User: The target is the CobW C-terminal domain of zebrafish zinc-regulated GTPase metalloprotein activator 1.

Target sequence: TITFEVPGSVSEDLLNIFIQELLWEKTFKNKAGLPMTVIRLKGILSLQQKQKKVMLQGVHELYELEETPEFWADQEPRLNRLVFIGRNLDGEILKKEFIS

Starting antibody Fv, numbered sequentially along each chain: VH: EVQLLESGGGLVQPGGSLRLSCAASGFTFSNSWMSWVRQAPGKGLEWVSSIRSDGSKTYYADSVKGRFTISRDNSKNTLYLQMNSLRAEDTAVYYCARFVGFGEPDEKDGYVWGQGTTVTVSS VL: QAVLTQPASLSASPGASASLTCTLRSGISAGFYIIYWYQQKPGSPPQYLLRYKSDSSKQQGSGVPSRFSGSKDASANAGILLISGLQSEDEADYYCMIIRRRRFVFGGGTKLTVL

Co-folded model of the target and the binder:
Amino acid sequence: TITFEVPGSVSEDLLNIFIQELLWEKTFKNKAGLPMTVIRLKGILSLQQKQKKVMLQGVHELYELEETPEFWADQEPRLNRLVFIGRNLDGEILKKEFIS
Amino acid sequence: EVQLLESGGGLVQPGGSLRLSCAASGFTFSNSWMSWVRQAPGKGLEWVSSIRSDGSKTYYADSVKGRFTISRDNSKNTLYLQMNSLRAEDTAVYYCARFVGFGEPDEKDGYVWGQGTTVTVSS
Amino acid sequence: QAVLTQPASLSASPGASASLTCTLRSGISAGFYIIYWYQQKPGSPPQYLLRYKSDSSKQQGSGVPSRFSGSKDASANAGILLISGLQSEDEADYYCMIIRRRRFVFGGGTKLTVL
């Protein structure tokens, strides 16, 4: 299990590219060159241009994004928290791929 | 106002080299993926190359791989395309384009293209 | 084998609707991709119109009239750009695009003529 939190907000486009590469194209590798395999993905995200927190859920090659009822408060720092369950995962690489 | 301004196009002989630049303003350049897209006269759009926000990875179309190098200087808000071993089929208008990535909560999606710079490869 | 296929041309009358298709290659499901649409008039750079993944994940470009809309036809494995209430100013080239494996992939474009 790998968990990370990162401040800031992600565009929906970059998020979809990240998730598709992670779950569908499976192009990410760890430092040993082994493919990362994600079985389950969960997250609470700050999407750009969205005032509500967004829930991400992924199982194997399927994922959904859904606005939760909870808003970001005016002074609440925007934060993305992701949880990955799988094999050969590298949290530093995944975090870098998520923000870049 | 988001602006992208390409420069460096011109007439060059086959086998020659040319360096394109794209000056960016009105947005946070270091939070954006940047791309080059070209269009040959009378033809459709063809993606050429992309570079991540921090420059850590670059991507190329097969038709230009090994000949073209995309780069960026985030301190100067400038995107570059170094084109070597140019061929007649590289003749096109070259557009600089923005794709928004990770950043601020109120950062707007940007799908802005420059006006383009013309490259003609002919003897 | 092209990743995205668009018909080369399409004609429609003013006031009618035009349905522009962007068909993905067999083995690449349209349902998993955001389909981006661009309009290009002669002598101008392309202009972003909209993107569509699903009814819950779509975006209209700034200043783009609501008569432009996106959808998908799952049975045809295609993205659809619908332009209703056609006006003469809609005569242009239209390109679809997806981002796959960090590469931008454009269709060949459709020339829409409004007669």

All structures and binding effects here are computed predictions, not experimental findings.

The first candidate is VH S53N/V100A with VL I34F. VH Ser53 has no stable contact, VH Val100 touches target Ser11, and VL Ile34 meets target Asn16. What happens?

Expert: It ranks higher and becomes the running best. VH Asn53 hydrogen-bonds to the target's Ile99 backbone, VL Phe34 covers target Glu12 and Asn16, and VH Ala100 only grazes the surface. The added bond and broader ring may help, but no substitution can be credited alone.

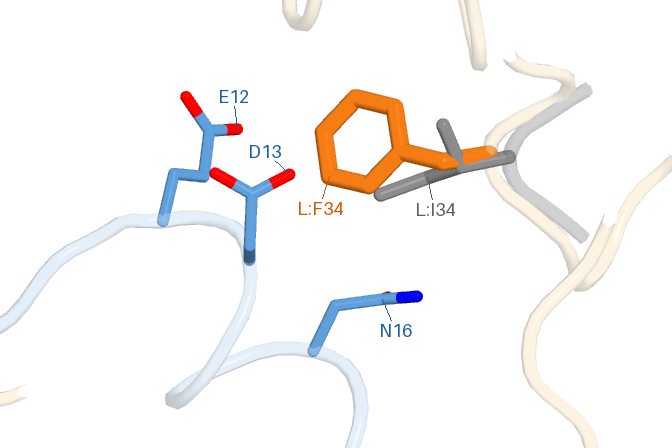
VL I34F beside target Glu12, Asp13 and Asn16, with the old side chain gray, the new orange and target residues blue. Throughout, dashed lines are the polar contacts of just the one model drawn; the text counts only contacts that most of the models share.

User: Next is VH K108T with VL Y36N/R101Y. VH Lys108 grazes target Gln49, VL Tyr36 hydrogen-bonds to target Asp13, and VL Arg101 contacts target Glu25.

Expert: It ranks about the same, so the running best stays. VL Tyr101 lies against target Trp24 and Glu25, VL Asn36 loses contact, and VH Thr108 remains peripheral. Gains and losses may cancel.

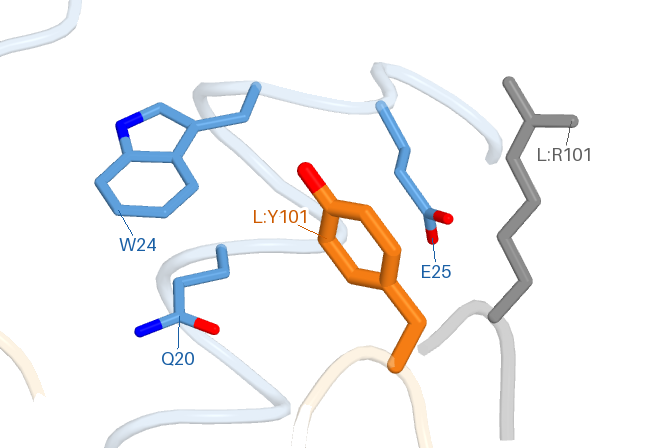
VL R101Y near target Gln20, Trp24 and Glu25.

User: What about VH A100G? The alanine brushes target Ser11, Asp13 and Gln48.

Expert: Predicted affinity hardly changes, and alanine is kept. Glycine also just skims the target, suggesting that the methyl group contributes little.

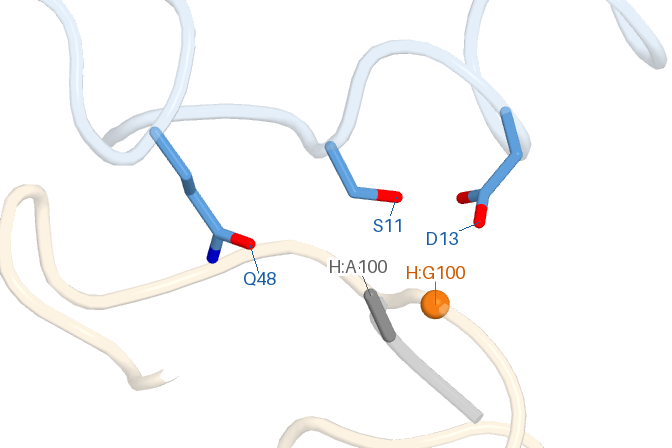
VH A100G with target Ser11, Asp13 and Gln48.

User: And VH D109Y, where the aspartate scarcely reaches target Gln49?

Expert: This ranks level with the running best and is set aside. Tyrosine rests against target Ser11 and Gln48, but VH Asn53 loses its contacts, possibly offsetting the gain.

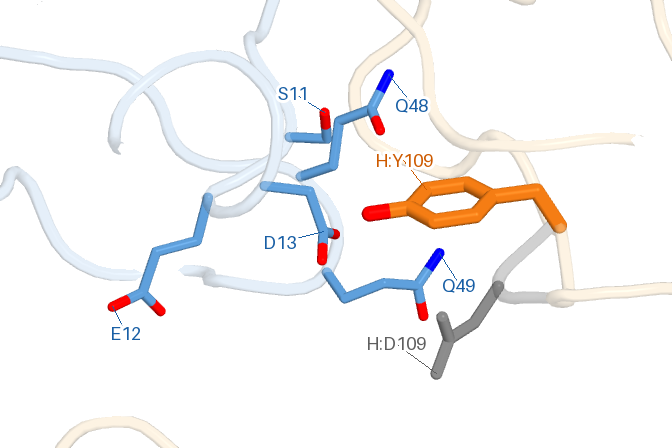
VH D109Y near target Ser11, Gln48 and Gln49.

User: VH Gly101 hydrogen-bonds to target Ser11 through its backbone. How does G101K fare?

Expert: It ranks about equally, so glycine stays. Lysine preserves the backbone pairing, lies along target Val10 and Leu14, and bonds to the backbone of target Phe98 and Ser100. There seems to be room for a long side chain, without net benefit.

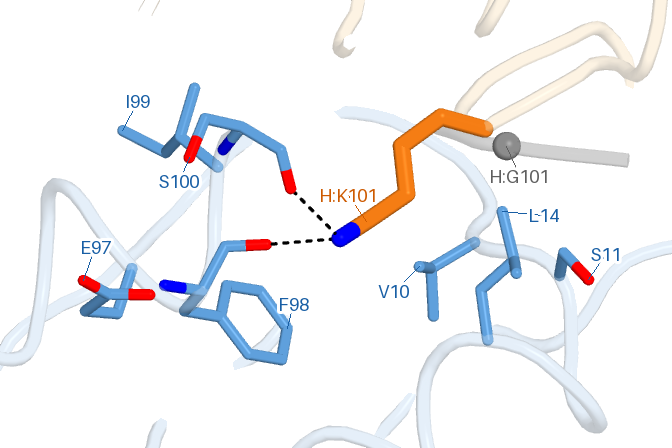
VH G101K among target Val10, Ser11, Leu14, Phe98 and Ser100.

User: VH Asp54 forms a salt bridge with target Lys96. What does D54S do?

Expert: Predicted affinity decreases, and aspartate is retained. Serine makes no lasting contact, and losing the charge pair is the likely cost.

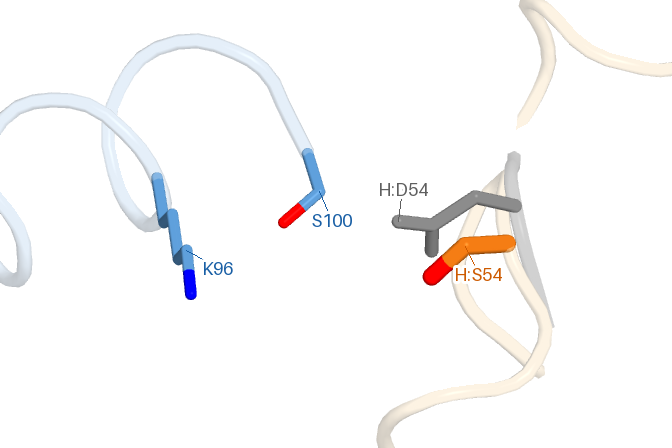
VH D54S beside target Lys96 and Ser100.

User: Next is VH F102L. The phenylalanine touches target Val6 through Val10, plus Phe98 and Ile99.

Expert: This candidate is expected to be a weaker binder and is dropped. Leucine reaches only target Val10 and Ile99. Although hydrophobic, it probably cannot cover this patch as the broad aromatic ring does.

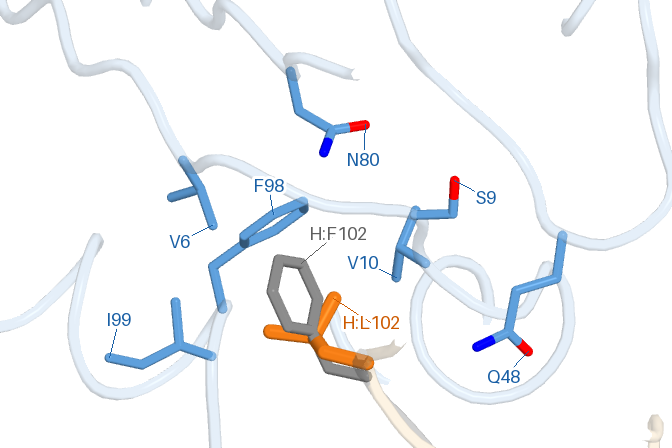
VH F102L among target Val6, Val10, Phe98 and Ile99.

User: What about VL F32R? The ring rests on target Trp24, and its backbone bonds to target Gln20.

Expert: It ranks better and becomes the running best. Arginine still lies against target Trp24, though the backbone bond disappears, and VL Arg101 regains a salt bridge with target Glu25. A cation may suit this aromatic residue and its acidic surroundings.

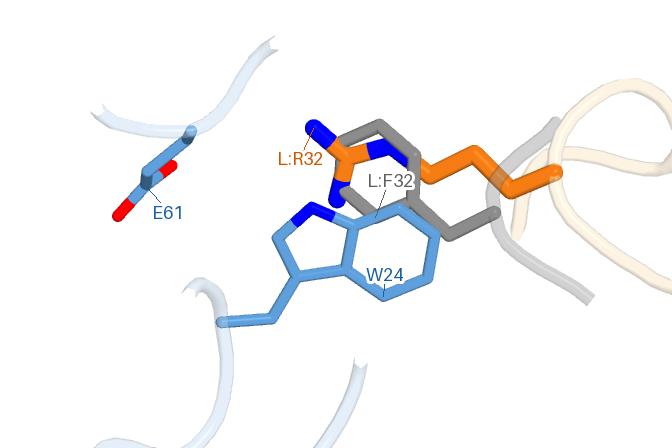
VL F32R with target Trp24 and Glu61.

User: And VL R100H, where the arginine only brushes target Gln20?

Expert: The ranking is essentially unchanged, so arginine stays. Histidine has no consistent contact, which suggests a minor position.

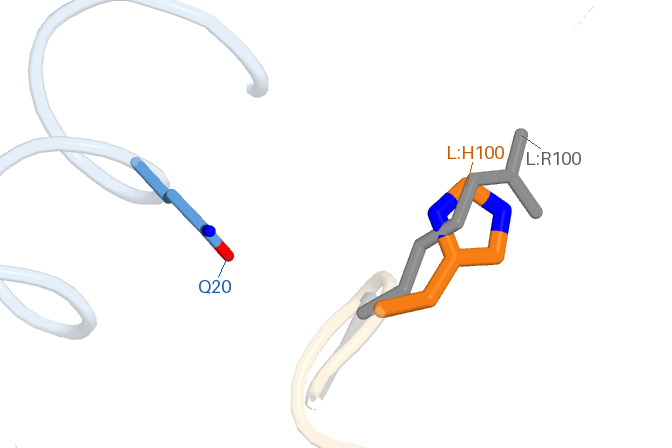
VL R100H near target Gln20.

User: Next comes VH N53D/G101P/D106G. The old residues hydrogen-bond to target Ile99, Ser11 and Gln49, respectively.

Expert: It ranks far lower and is discarded. The binding pose shifts, and those bonds all vanish. Proline lacks a backbone NH, and aspartate cannot donate a hydrogen bond as the asparagine amide does. Either could matter, as could glycine's flexibility, but their effects are not separated.

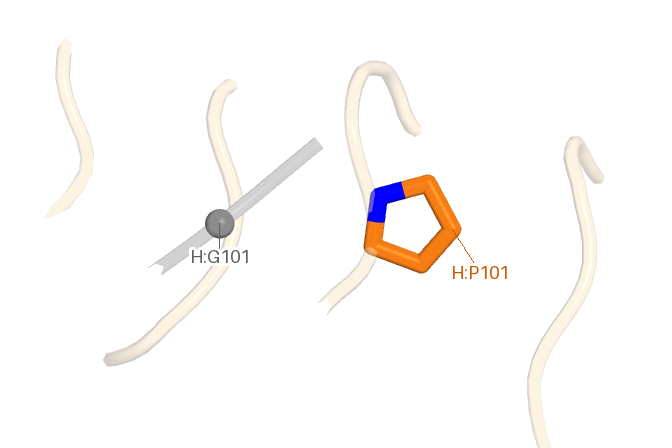
VH G101P, with the old binder overlaid on the new pose and no target residue close enough to draw.

User: In the running best, VH Ala100 now touches target Asp13. What does A100Y do?

Expert: Predicted affinity stays similar, and alanine remains. Tyrosine meets target Ser11 and Gln48 instead. With glycine also tolerated, size appears to matter little here.

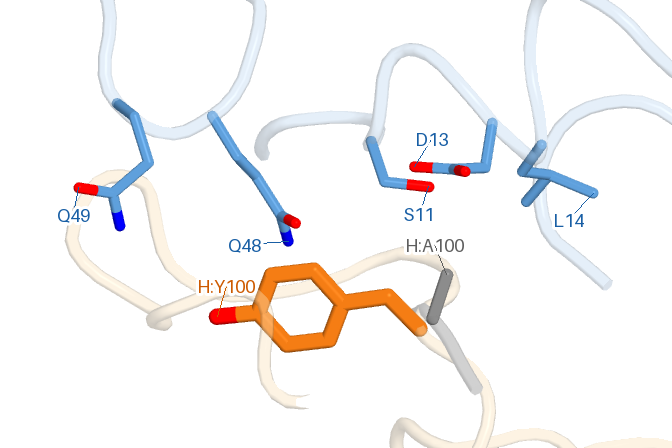
VH A100Y near target Ser11, Asp13 and Gln48.

User: VH Glu104 bonds to target Gln48 through its backbone. How about E104D?

Expert: It ranks about the same and is not adopted. Aspartate keeps both the bond and the charge, so side-chain length probably counts for little.

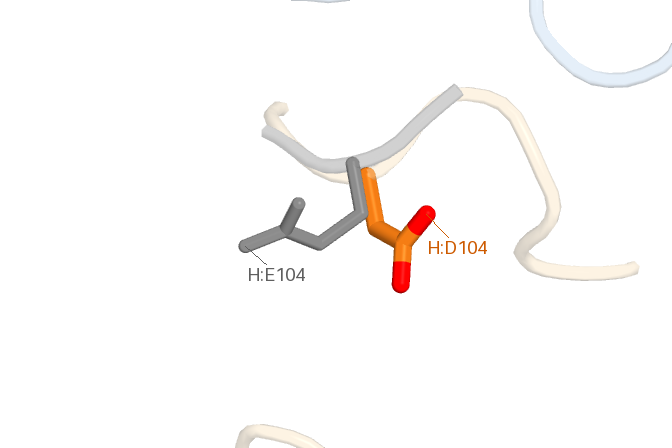
VH E104D, with no target residue near enough to show.

User: And VH F99L? The phenylalanine currently has no stable target contact.

Expert: The ranking barely moves, so phenylalanine stays. Leucine touches target Asp13 while VH Ala100 loses that contact, perhaps an even exchange.

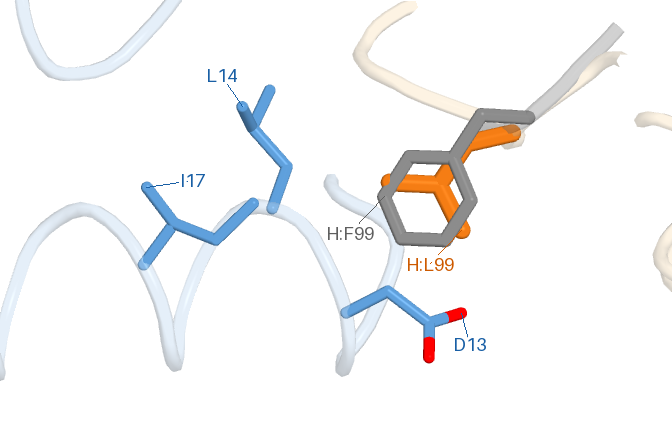
VH F99L beside target Asp13, Leu14 and Ile17.

User: What about VH G101S, at the glycine whose backbone pairs with target Ser11?

Expert: Predicted affinity is about equal, and glycine is kept. Serine maintains the pairing and adds a hydrogen bond to target Gln48. As with lysine, a side chain seems acceptable when the backbone can still pair.

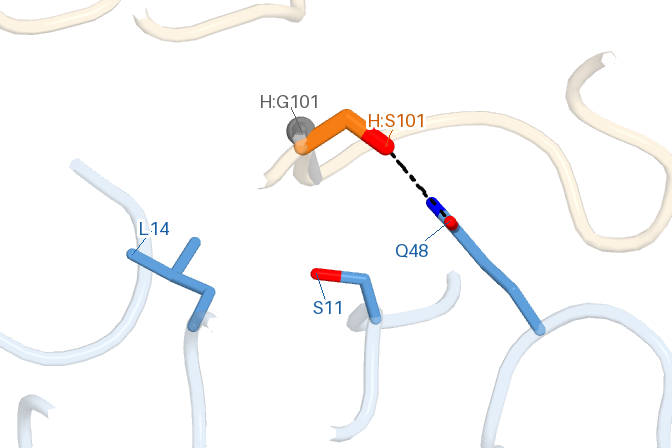
VH G101S with target Ser11, Leu14 and Gln48.

User: VH Asn53 bonds to the target's Ile99 backbone and touches its Ser100. How does N53T compare?

Expert: It probably ranks worse, so asparagine stays. Threonine still touches target Ser100 but loses the bond, perhaps because its hydroxyl cannot reach as far as the amide.

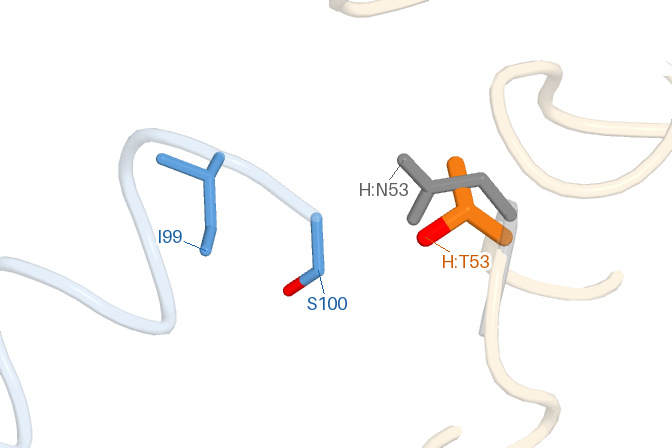
VH N53T beside target Ile99 and Ser100.

User: Next is VH R52T/G103Y/P105L. VH Arg52 forms a salt bridge with target Glu97, while the glycine and proline pair with the backbone of target Ser9 and Gln49.

Expert: Predicted affinity decreases, and none is carried forward. VH Thr52 loses contact, whereas VH Tyr103 and Leu105 keep their backbone bonds. Nearby VH Gly101 lets go of target Ser11, so a disturbed CDR-H3 loop may contribute, though no single cause is isolated.

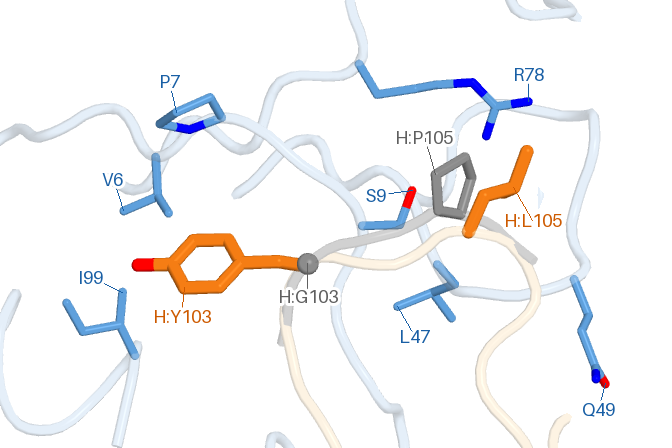
VH G103Y/P105L near target Ser9, Gln49 and Arg78.

User: What about VH R52T/F102K with VL I99L? VH Arg52 pairs with target Glu97, VH Phe102 covers the patch around target Val10, and VL Ile99 contacts target Ile17 and Gln20.

Expert: This is expected to be a much weaker binder and is dropped. VH Thr52 disengages, and VL Leu99 keeps only target Ile17. VH Lys102 bonds to the target backbone but no longer covers target Val6 through Ser9. Putting charge in that hydrophobic patch is plausibly costly, consistent with VH F102L, but the other substitutions may contribute.

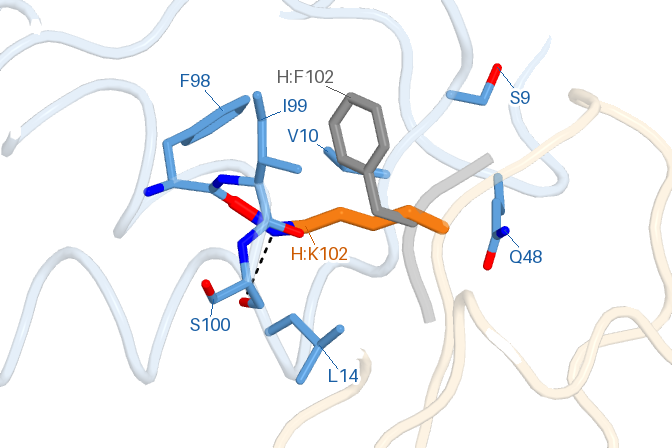
VH F102K among target Val10, Leu14, Phe98, Ile99 and Ser100.

User: And VH R52S alone, replacing the arginine that contacts target Glu97 and Ser100?

Expert: It ranks about level, leaving the running best in place. Serine merely grazes target Ser100, so the salt bridge appears dispensable. Its loss alone is therefore unlikely to explain the candidates containing VH R52T.

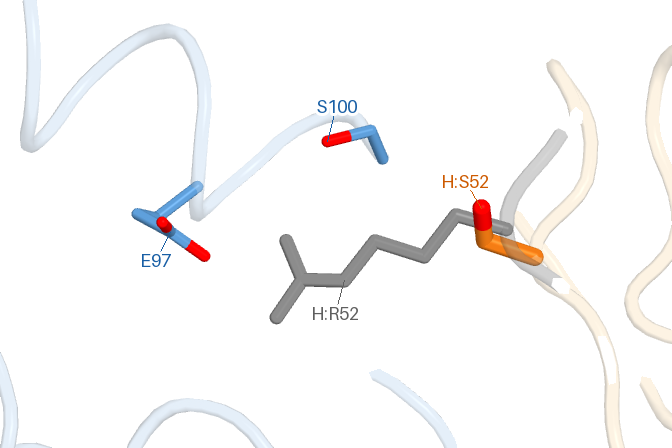
VH R52S near target Glu97 and Ser100.

User: How about VH R52H, starting from those same arginine contacts?

Expert: It ranks slightly higher and becomes the running best. Histidine gives up the salt bridge, stays against target Ser100 and hydrogen-bonds to its backbone. A compact polar ring may fit here a little better.

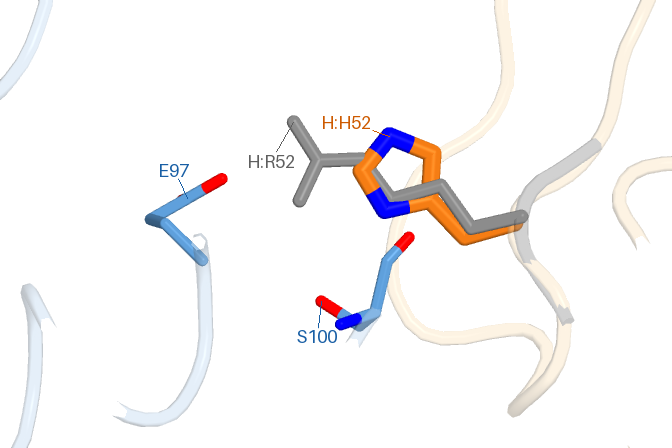
VH R52H beside target Glu97 and Ser100.

User: Which design is best overall, and what does this target want from a binder?

Expert: The best carries VH R52H/S53N/V100A and VL F32R/I34F, and it ranks far higher than the start, with a confidently predicted interface.

Its sequence: VH: EVQLLESGGGLVQPGGSLRLSCAASGFTFSNSWMSWVRQAPGKGLEWVSSIHNDGSKTYYADSVKGRFTISRDNSKNTLYLQMNSLRAEDTAVYYCARFAGFGEPDEKDGYVWGQGTTVTVSS VL: QAVLTQPASLSASPGASASLTCTLRSGISAGRYFIYWYQQKPGSPPQYLLRYKSDSSKQQGSGVPSRFSGSKDASANAGILLISGLQSEDEADYYCMIIRRRRFVFGGGTKLTVL

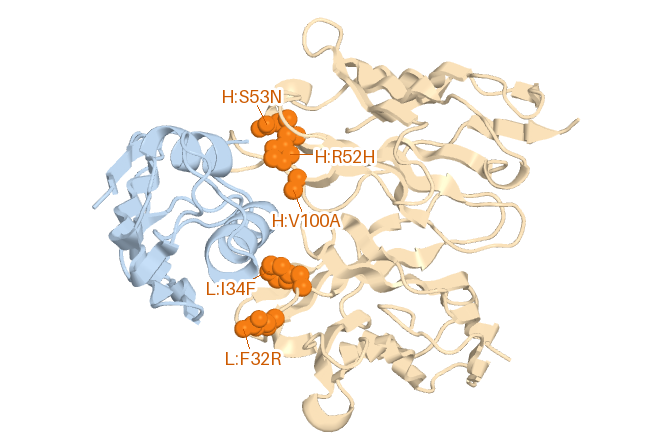
The whole final complex, with the target pale blue, the binder pale orange and side chains that differ from the start as orange spheres.

The predictions favor an aromatic anchor at VH 102, where phenylalanine spans target Val6 through Val10, Phe98 and Ile99. Around it, VH Gly101, Gly103 and Pro105 pair with the backbone of target Ser11, Ser9 and Gln49. In CDR-H2, they favor an acid at VH 54 facing target Lys96, probably an amide at VH 53, and by a small margin histidine at VH 52.

On VL, arginine at 32 is preferred to phenylalanine against target Trp24. VL Phe34 covers target Glu12 and Asn16, although its benefit is not isolated. The modelled interface also retains VL Tyr36 and Arg51 at target Asp13, and VL Arg101 and Arg102 paired with target Glu25 and Glu97.

The changes to avoid are leucine or probably a charged residue at VH 102, removal of the VH 54 acid, and combinations that disrupt CDR-H3 backbone pairing, such as the one with proline at VH 101. The single substitutions tried at VH 99, 100, 104 and 109 and VL 100 leave predicted affinity about the same, even when they add contacts.